The binder, a nanobody (VHH), covers a surface of strands, neighbouring loops and a short helical stretch on the small subunit of nitrite reductase (NADH) from Mycobacteriales.

Target sequence: MTVIDSHTSVPNDLSRDWTPACTLDALIPGRGVAVLLRGGTQAALFLLDDGRLFAVGNIDPYGRAAVMSRGLVGDRGGEPTVASPLLKQVFSLVDGRCLDDAEVSLGSFEVATVEGVVLVRGGST

Starting nanobody: QLQLVESGGGLVQAGGSMRLSCAASRNILLLEMGWHRQAPGKQRELVAKILVSLTDYADSVKGRFTISRDNTKNTVYLQMNSLKVEDTAVYYCAAVNLRLDIDYWGQGTQVTVSS

The predicted pose of the binder on its target:
Amino acid sequence: MTVIDSHTSVPNDLSRDWTPACTLDALIPGRGVAVLLRGGTQAALFLLDDGRLFAVGNIDPYGRAAVMSRGLVGDRGGEPTVASPLLKQVFSLVDGRCLDDAEVSLGSFEVATVEGVVLVRGGST
Amino acid sequence: QLQLVESGGGLVQAGGSMRLSCAASRNILLLEMGWHRQAPGKQRELVAKILVSLTDYADSVKGRFTISRDNTKNTVYLQMNSLKVEDTAVYYCAAVNLRLDIDYWGQGTQVTVSS
Repeated sequence: MTVIDSHTSVPNDLSRDWTPACTLDALIPGRGVAVLLRGGTQAALFLLDDGRLFAVGNIDPYGRAAVMSRGLVGDRGGEPTVASPLLKQVFSLVDGRCLDDAEVSLGSFEVATVEGVVLVRGGST
Repeated sequence: QLQLVESGGGLVQAGGSMRLSCAASRNILLLEMGWHRQAPGKQRELVAKILVSLTDYADSVKGRFTISRDNTKNTVYLQMNSLKVEDTAVYYCAAVNLRLDIDYWGQGTQVTVSS
């Protein structure tokens, strides 16, 4: 869900713990950045070559380290993925699930772009 | 380390209009900016807030007040229309770094609405 109009009052969107992450211009396609969200949660935000934005948890659950923003972006059957730089497990950028272990997930976060600023909503959904 | 300076307050007749400005000493693009007010003998209350272009308003001012910003001037505005005597208060500019949960406040500007 993206809110792009300054006169639009969308109290639910603004009240839904949006964190301004960066300007869109600061992102490099195919690469991730770590984002500290409201409440201390750390997300990994990715811009893909086709312009899509995704955010997943930055903590690698296998290595227990905040490294997923440095993971290798890929694709599996049309689904965008990121592989851990430490242990090579592959996760969906769409919902954060580990593709090879159904019991493990990074979690995912809603992303929006408003007037060139990338916003990430706190709370994994 | 962030300074906020309000201006534009004063005396206005009920039904009139007034625009407040808040100049920030540094870039406000990634900050949640807002206006609060405190009437004599009352607690300070949120009037309006803005993050990028996303806005929210207190029910008592919806449809009458508009918050906006100019990032090139690091300035936030509050356009107040159809003013009522109950809008009389000191108006404060606030900035919030949502990632660090740090609040900054201006010194306030008086708005007086006369009947």

All structures and outcomes here come from computational prediction, and none has been measured in an assay. Residues are numbered sequentially along each chain, without an antibody numbering scheme. Mutations are always in the binder, within its binding loops CDR1, CDR2 and CDR3. Each variant is made from and compared with the reference, the best design so far, which is initially the starting nanobody.

## Variant 1: L31Q and R99Q

Leu31 in CDR1 has no steady target contact, while Arg99 in CDR3 hydrogen-bonds to the backbone of target Ala21. With both replaced, predicted affinity increases, and this variant becomes the reference. Gln31 also lacks a steady partner, Gln99 grazes target Leu36, Gly39 and Gly40, and binder Glu32 gains a salt bridge to target Arg38. Removing a positive charge near that arginine may help, although neither mutation is tested alone.

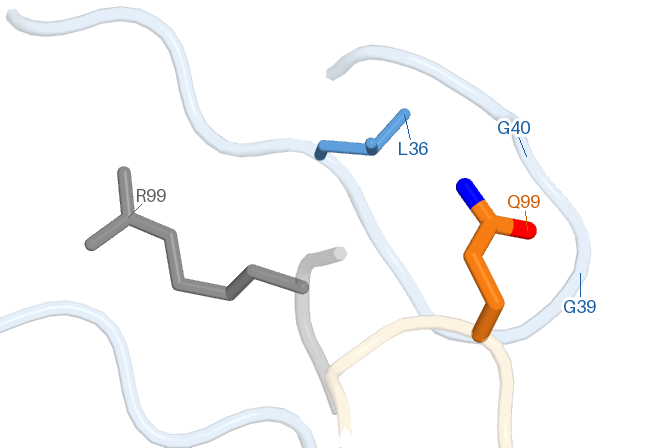
R99Q near target Leu36, Gly39 and Gly40, with the old binder overlaid on the new pose, the old side chain gray, the new one orange and target residues blue. Dashes in these pictures mark polar contacts in a single prediction; the discussion ignores those that don't recur across predictions.

## Variant 2: L30V and K49D

Leu30 in CDR1 rests against target Pro20, Cys22 and Val117, and Lys49 in CDR2 brushes target Ser15 and Arg16. The pair is predicted to be severely damaging. Val30 keeps only Val117, while Asp49 forms a salt bridge with Arg16, which binder Leu100 also meets. Valine is probably too short to cover the nonpolar patch, though Asp49 may share the blame.

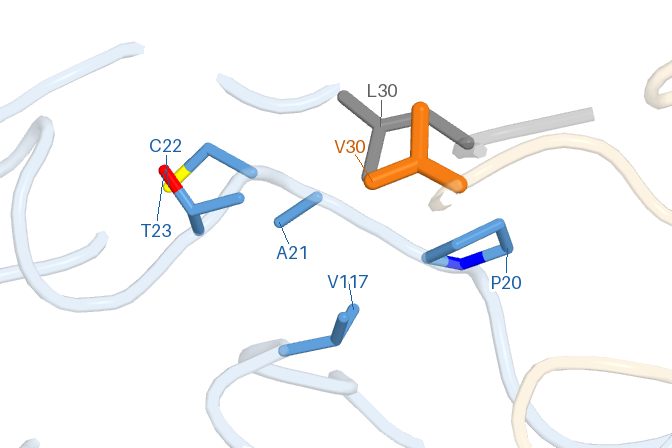
L30V with target Pro20, Ala21, Cys22, Thr23 and Val117.

## Variant 3: L30I and K49Q

The same binder residues change: Leu30 on the target's Pro20, Cys22 and Val117, and Lys49 beside its Ser15 and Arg16. This variant is expected to be a weaker binder. Ile30 retains only Val117, Gln49 skims target Asn12 and Ser15, and binder Leu100 again meets Arg16. Isoleucine matches leucine in size but branches nearer the backbone, which suggests that shape matters too.

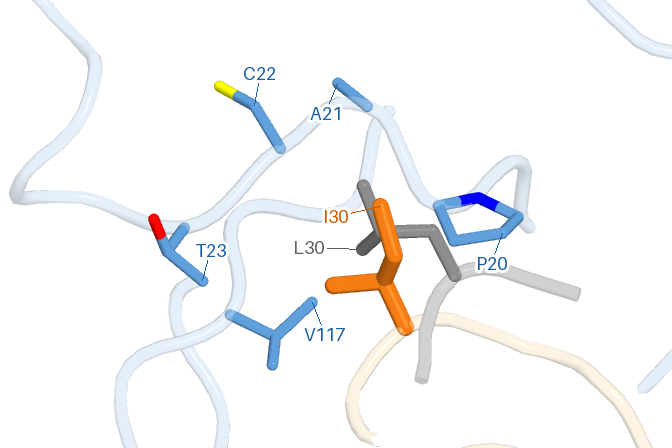
L30I with target Pro20, Ala21, Cys22, Thr23 and Val117.

## Variant 4: S53P

Ser53 in CDR2 hydrogen-bonds to target Glu115. With proline there, predicted affinity decreases sharply. The binder shifts, placing Pro53 against target Ser6 and Val114. Binder Leu30 leaves target Pro20, while binder Gln99 gains a hydrogen bond to the backbone of target Leu36. Proline cannot donate a hydrogen bond and constrains the loop, and either property could explain the loss.

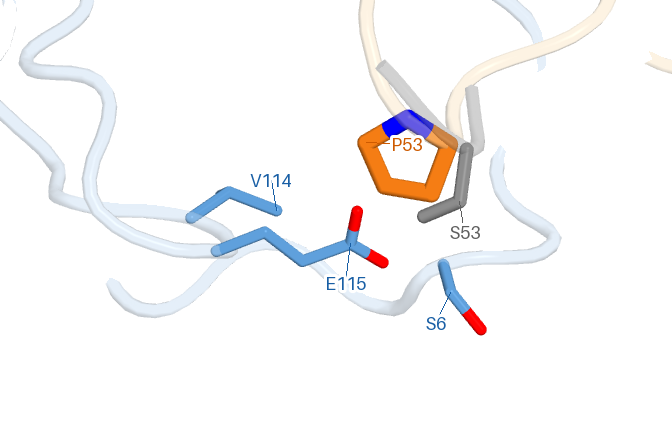
S53P with target Ser6, Val114 and Glu115, the old binder overlaid on the new pose.

## Variant 5: K49Y and D56K

In CDR2, Lys49 lightly contacts target Ser15 and Arg16, and Asp56 has no steady partner. The mutations are predicted to be tolerated, without gain, and are not kept. Tyr49 lies against target Leu14 and Arg16, and Lys56 grazes Leu14. Arg16 also gains a salt bridge with binder Glu32 and contact with binder Leu100, so added contacts need not improve a design.

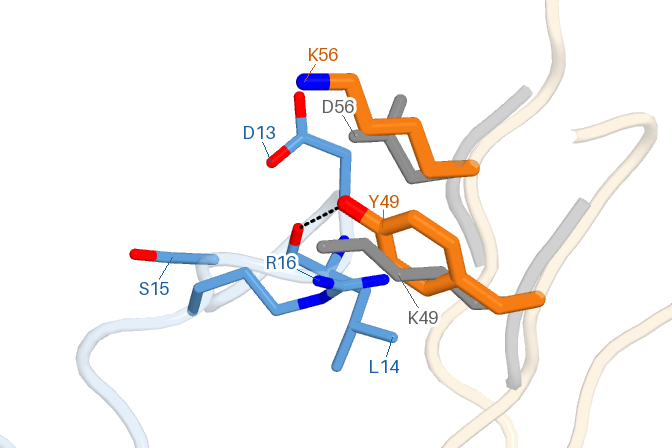
K49Y and D56K with target Asp13, Leu14, Ser15 and Arg16.

## Variant 6: L29G

Leu29 in CDR1 sits against target Val117. Removing its side chain is predicted to weaken binding greatly. Gly29 makes no steady contact, the binder moves, and its Glu32 loses the salt bridge to target Arg38, although its Leu98 settles on target Thr19. The leucine probably helps position CDR1, and glycine's flexibility may add to the cost.

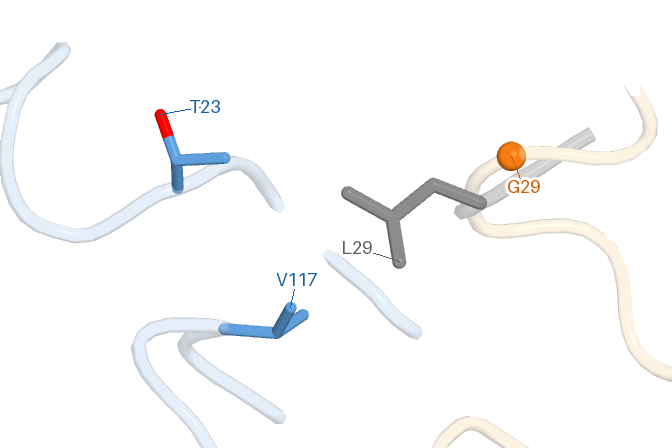
L29G with target Thr23 and Val117.

## Variant 7: V52Y and D56Y

Val52 in CDR2 nestles against target Val114, Glu115 and Val117, whereas binder Asp56 has no consistent contact. The double tyrosine variant is expected to be a much weaker binder. It cannot be placed reliably on the target, so no contacts are available to explain this. One possibility is that tyrosine is too bulky for the space valine fills.

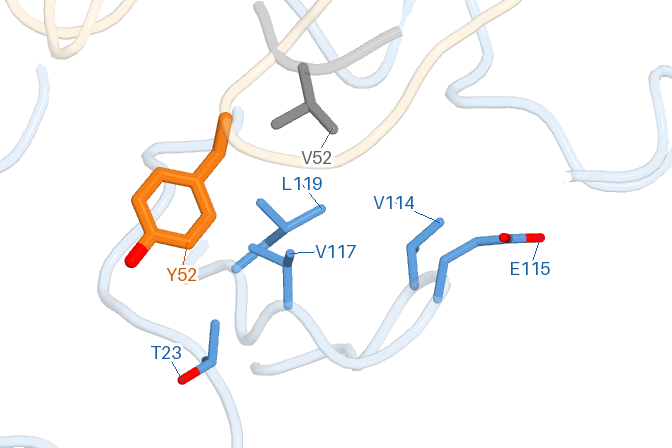
V52Y with target Thr23, Val114, Glu115, Val117 and Leu119.

## Variant 8: D56E and L100T

Binder Asp56 lacks a steady partner, and Leu100 in CDR3 leans on target Arg38. Predicted affinity is essentially unchanged, and the reference stays. The longer Glu56 reaches target Leu14 and hydrogen-bonds to the backbone of target Ser15, while Thr100 has no steady contact. A gain and a loss may cancel, or both may matter little.

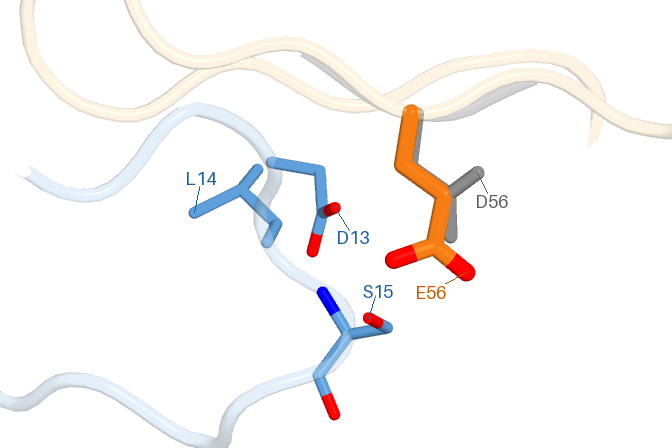
D56E with target Asp13, Leu14 and Ser15.

## Variant 9: K49T and S53G

Binder Lys49 grazes target Ser15 and Arg16, and binder Ser53 hydrogen-bonds to target Glu115. Together the mutations are predicted to weaken binding. In a shifted pose, Thr49 brushes Ser15, Gly53 only skims target Val114 and Glu115, and binder Leu100 meets Arg16. Both proline and glycine at position 53 come with a lost hydrogen bond and a displaced binder, suggesting that serine helps set the orientation.

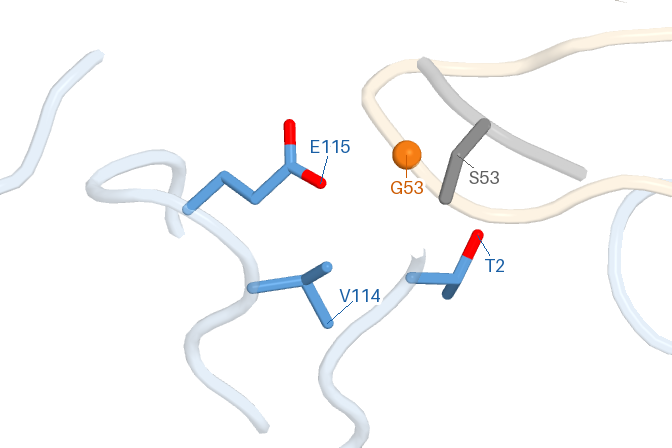
S53G with target Thr2, Val114 and Glu115.

## Variant 10: K49W and L98W

Binder Lys49 lies loosely by target Ser15 and Arg16, and Leu98 in CDR3 makes glancing contact with target Thr19, Pro20 and Leu36 through Gly39. Predicted affinity decreases with tryptophan at both positions. Trp49 rests on Arg16, which gains a salt bridge to binder Glu32, and Trp98 rests on target Thr19 and Arg38. The binder also shifts, perhaps to accommodate one or both large rings.

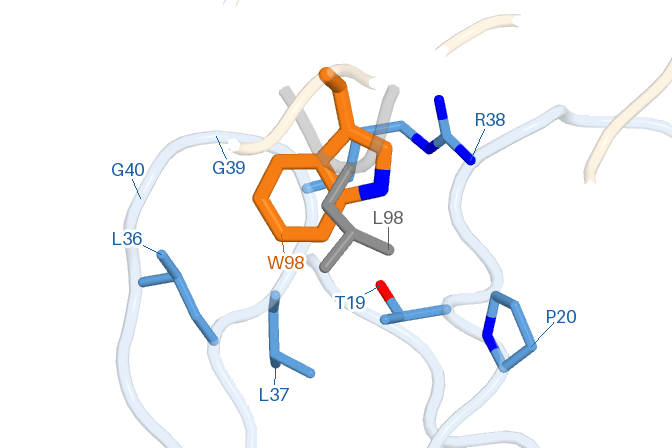
L98W with target Thr19, Pro20 and Leu36 through Gly40.

## Variant 11: Q31L and L98F

Binder Gln31, which has no steady contact, reverts to leucine, and binder Leu98, loosely touching target Thr19, Pro20 and Leu36 through Gly39, becomes phenylalanine. The combination is predicted to be advantageous and becomes the reference. Leu31 still has no partner, while Phe98 fits against target Thr19, Pro20 and Arg38. Binder Gln99 gains a hydrogen bond to the backbone of target Leu36, and binder Leu30 loses Pro20. Closer packing by the ring is a plausible cause, but its effect is not separated from the reversion.

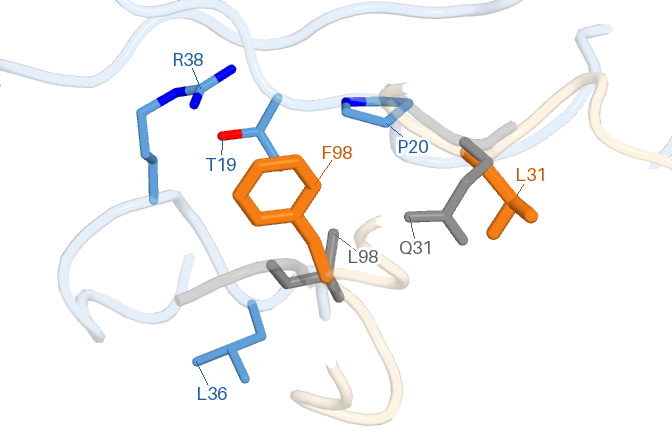
L98F and Q31L with target Thr19, Pro20, Leu36 and Arg38.

## Variant 12: V52D and D56T

Binder Val52 contacts target Val114, Glu115 and Val117, and binder Asp56 now brushes target Leu14 and Ser15. Predicted affinity decreases steeply. Asp52 remains against both valines but brings its negative charge close to Glu115, while Thr56 grazes target Asp13 and Ser15. Repulsion and the cost of placing a charge on nonpolar surface probably account for the drop.

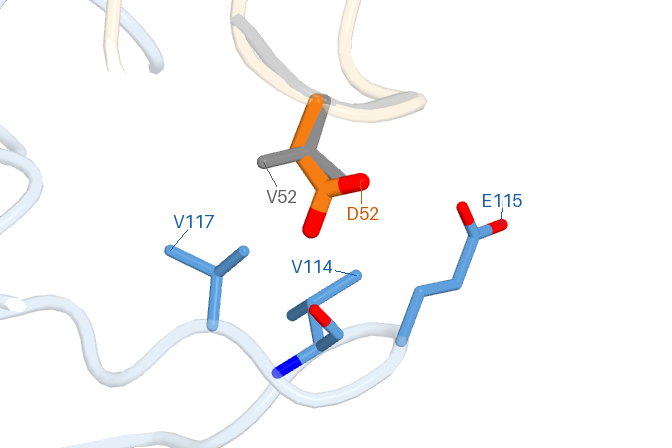
V52D with target Val114, Glu115 and Val117.

## Variant 13: L54K

Leu54 in CDR2 lies along the target from Pro11 to Leu14. Lysine here is predicted to be highly damaging. It keeps only Leu14, and the losses spread: binder Glu32, Val52 and Phe98 lose their respective interactions with target Arg38, Glu115 and Thr19. A hydrophobic side chain at this position appears to support the seating of the wider interface.

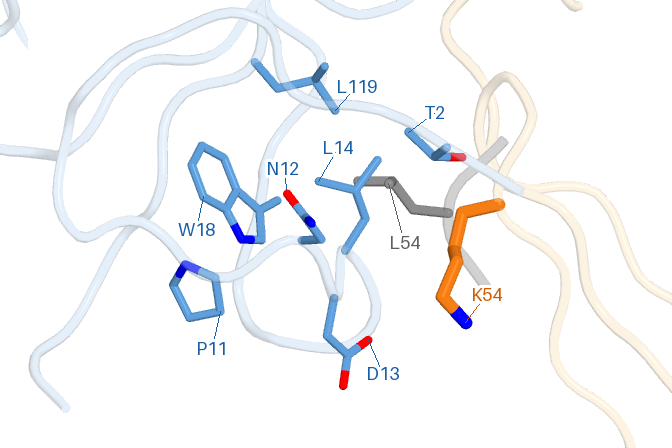
L54K with target Pro11 through Leu14, Trp18 and Leu119.

## Variant 14: E32W and K49T

Glu32 in CDR1 forms a salt bridge with target Arg38, while binder Lys49 now touches target Leu14 and sits near that same arginine. The result is expected to be a far weaker binder. Trp32 contacts target Ser15, Arg16 and Pro20 and hydrogen-bonds to the backbone of target Trp18, and Thr49 skims Leu14. Binder Leu30 regains Pro20, but binder Leu54 loses Leu14. The new contacts seem a poor substitute for the salt bridge, although K49T may contribute.

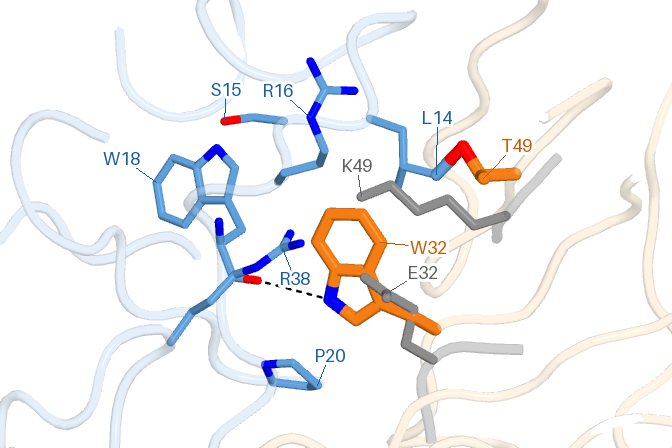
E32W and K49T with target Leu14, Ser15, Arg16, Trp18, Pro20 and Arg38.

## Variant 15: I102Q

Ile102 in CDR3 makes no steady contact with the target. Glutamine leaves predicted affinity about the same and is not carried forward. It finds no partner either, which probably explains the tolerance.

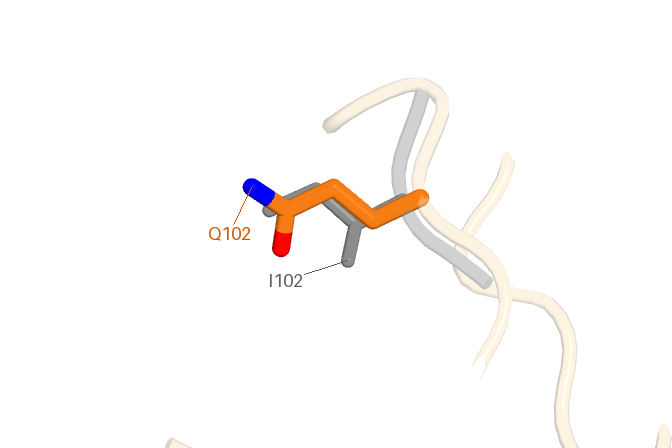
I102Q, with no target residue near enough to draw.

## Variant 16: L30Q and Q99Y

Binder Leu30 touches target Cys22 and Val117. Binder Gln99 hydrogen-bonds to the backbone of target Pro20 and Leu36 and rests on target Val35. Replacing both is predicted to weaken binding substantially. Gln30 contacts Cys22 and bonds to its backbone but loses Val117, and Tyr99 merely grazes Leu36. Lost nonpolar contact at position 30 and lost hydrogen bonds at position 99 could each be responsible.

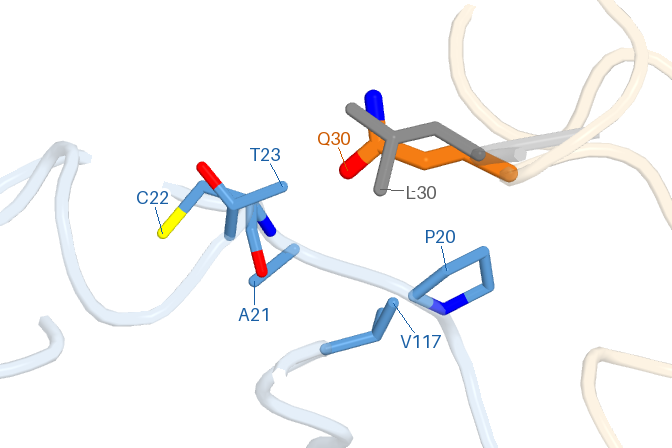
L30Q with target Pro20, Ala21, Cys22, Thr23 and Val117.

## Variant 17: L31Y and F98L

Binder Leu31 has no steady partner, and binder Phe98 lies against target Thr19, Pro20 and Arg38. The pair is predicted to be tolerated, with no clear change, so the reference stands. Tyr31 makes no steady contact, and Leu98 keeps Thr19 and Pro20. Binder Gln99 adds contact with Thr19 and a hydrogen bond to the backbone of target Ala21. Leucine can apparently serve here too, which cautions against crediting phenylalanine alone for variant 11.

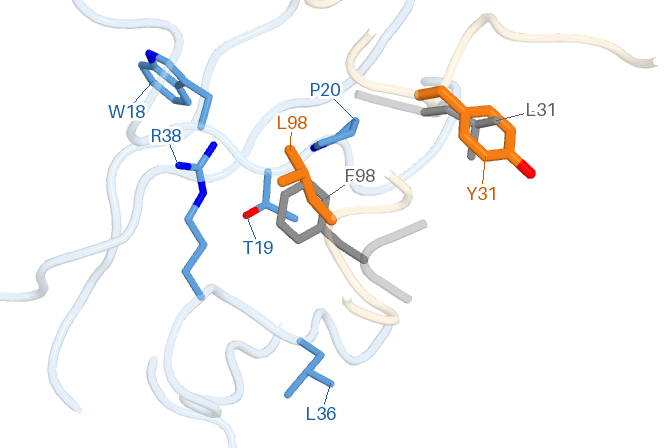
F98L and L31Y with target Trp18, Thr19, Pro20, Leu36 and Arg38.

## Variant 18: K49S

Binder Lys49 touches target Leu14, with its positive charge close to target Arg38. Serine is predicted to strengthen binding, and this variant becomes the reference. Ser49 hydrogen-bonds to target Ser15. Nearby in CDR2, Leu54 moves from Leu14 to Ser15, Thr55 forms a backbone-to-backbone hydrogen bond with Ser15, and Asp56 meets target Arg16. The small side chain probably relieves repulsion and lets the loop settle closer. Earlier replacements of Lys49 all came with a second mutation, so their own effects are unknown.

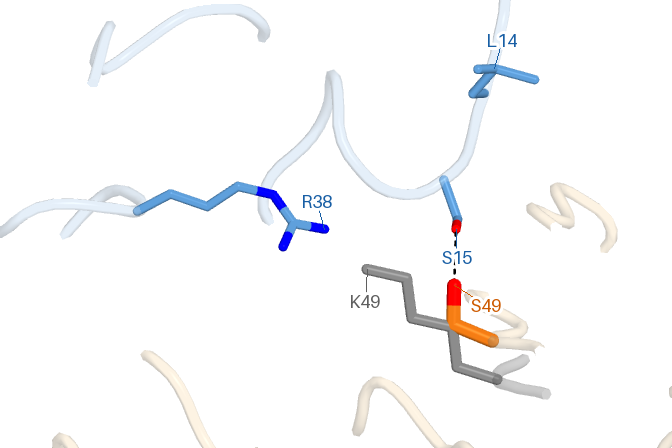
K49S with target Leu14, Ser15 and Arg38.

## Variant 19: Q99L

Binder Gln99 hydrogen-bonds to the backbone of target Pro20 and Leu36 and lies against target Val35 and Leu36. With leucine, predicted affinity decreases markedly. Leu99 retains only contact with Leu36. In CDR2, Ser49 and Leu54 lose their interactions with target Ser15, and Leu51 leaves target Leu119. Glutamine's amide probably anchors CDR3 through hydrogen bonds that a leucine side chain cannot make.

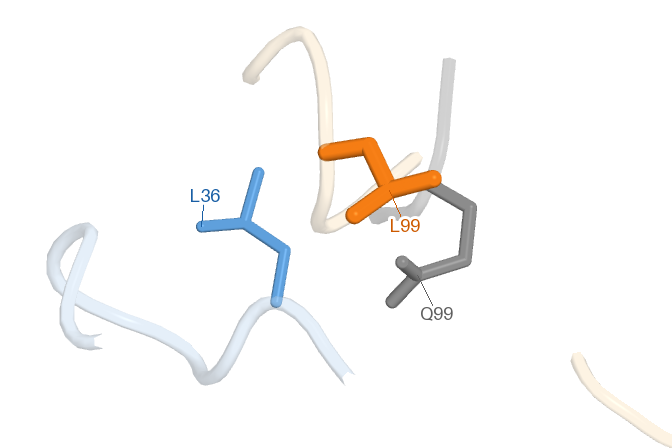
Q99L with target Leu36, the old binder overlaid on the new pose.

## The final design and what the predictions favor

The best design overall is variant 18, which differs from the start by K49S, L98F and R99Q. It is expected to be a much stronger binder than the starting nanobody, and its interface is predicted with confidence.

Final sequence: QLQLVESGGGLVQAGGSMRLSCAASRNILLLEMGWHRQAPGKQRELVASILVSLTDYADSVKGRFTISRDNTKNTVYLQMNSLKVEDTAVYYCAAVNFQLDIDYWGQGTQVTVSS

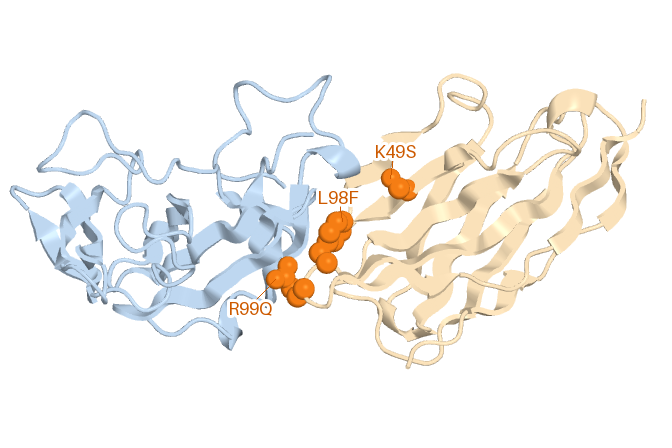
The whole final complex, with the target pale blue, the binder pale orange and side chains that differ from the start as orange spheres.

The predictions favor aliphatic binder side chains around target Val117: leucines at positions 29 and 30 and a compact valine at 52. Binder Leu51 and Leu54 extend this nonpolar cover to target Trp18, although position 51 is untested. Over target Thr19 and Pro20, binder position 98 accepts phenylalanine or leucine.

The favored polar residues each have specific partners. Binder Gln99 bonds to the target backbone at Pro20 and Leu36, binder Glu32 pairs with target Arg38, and the small binder Ser49 bonds to target Ser15. Serine is also favored at binder position 53, though its earlier bond to target Glu115 is not among the final contacts. Binder positions 31, 56, 100 and 102 appear more permissive.

The clearest changes to avoid, each predicted to be very damaging alone, are glycine at 29, proline at 53, lysine at 54 and leucine at 99. Paired mutations argue less directly against valine, isoleucine or glutamine at 30, bulk or negative charge at 52, glycine at 53, tryptophan at 32 or 98, and tyrosine at 99. The predictions also appear to disfavor positive charge close to target Arg38.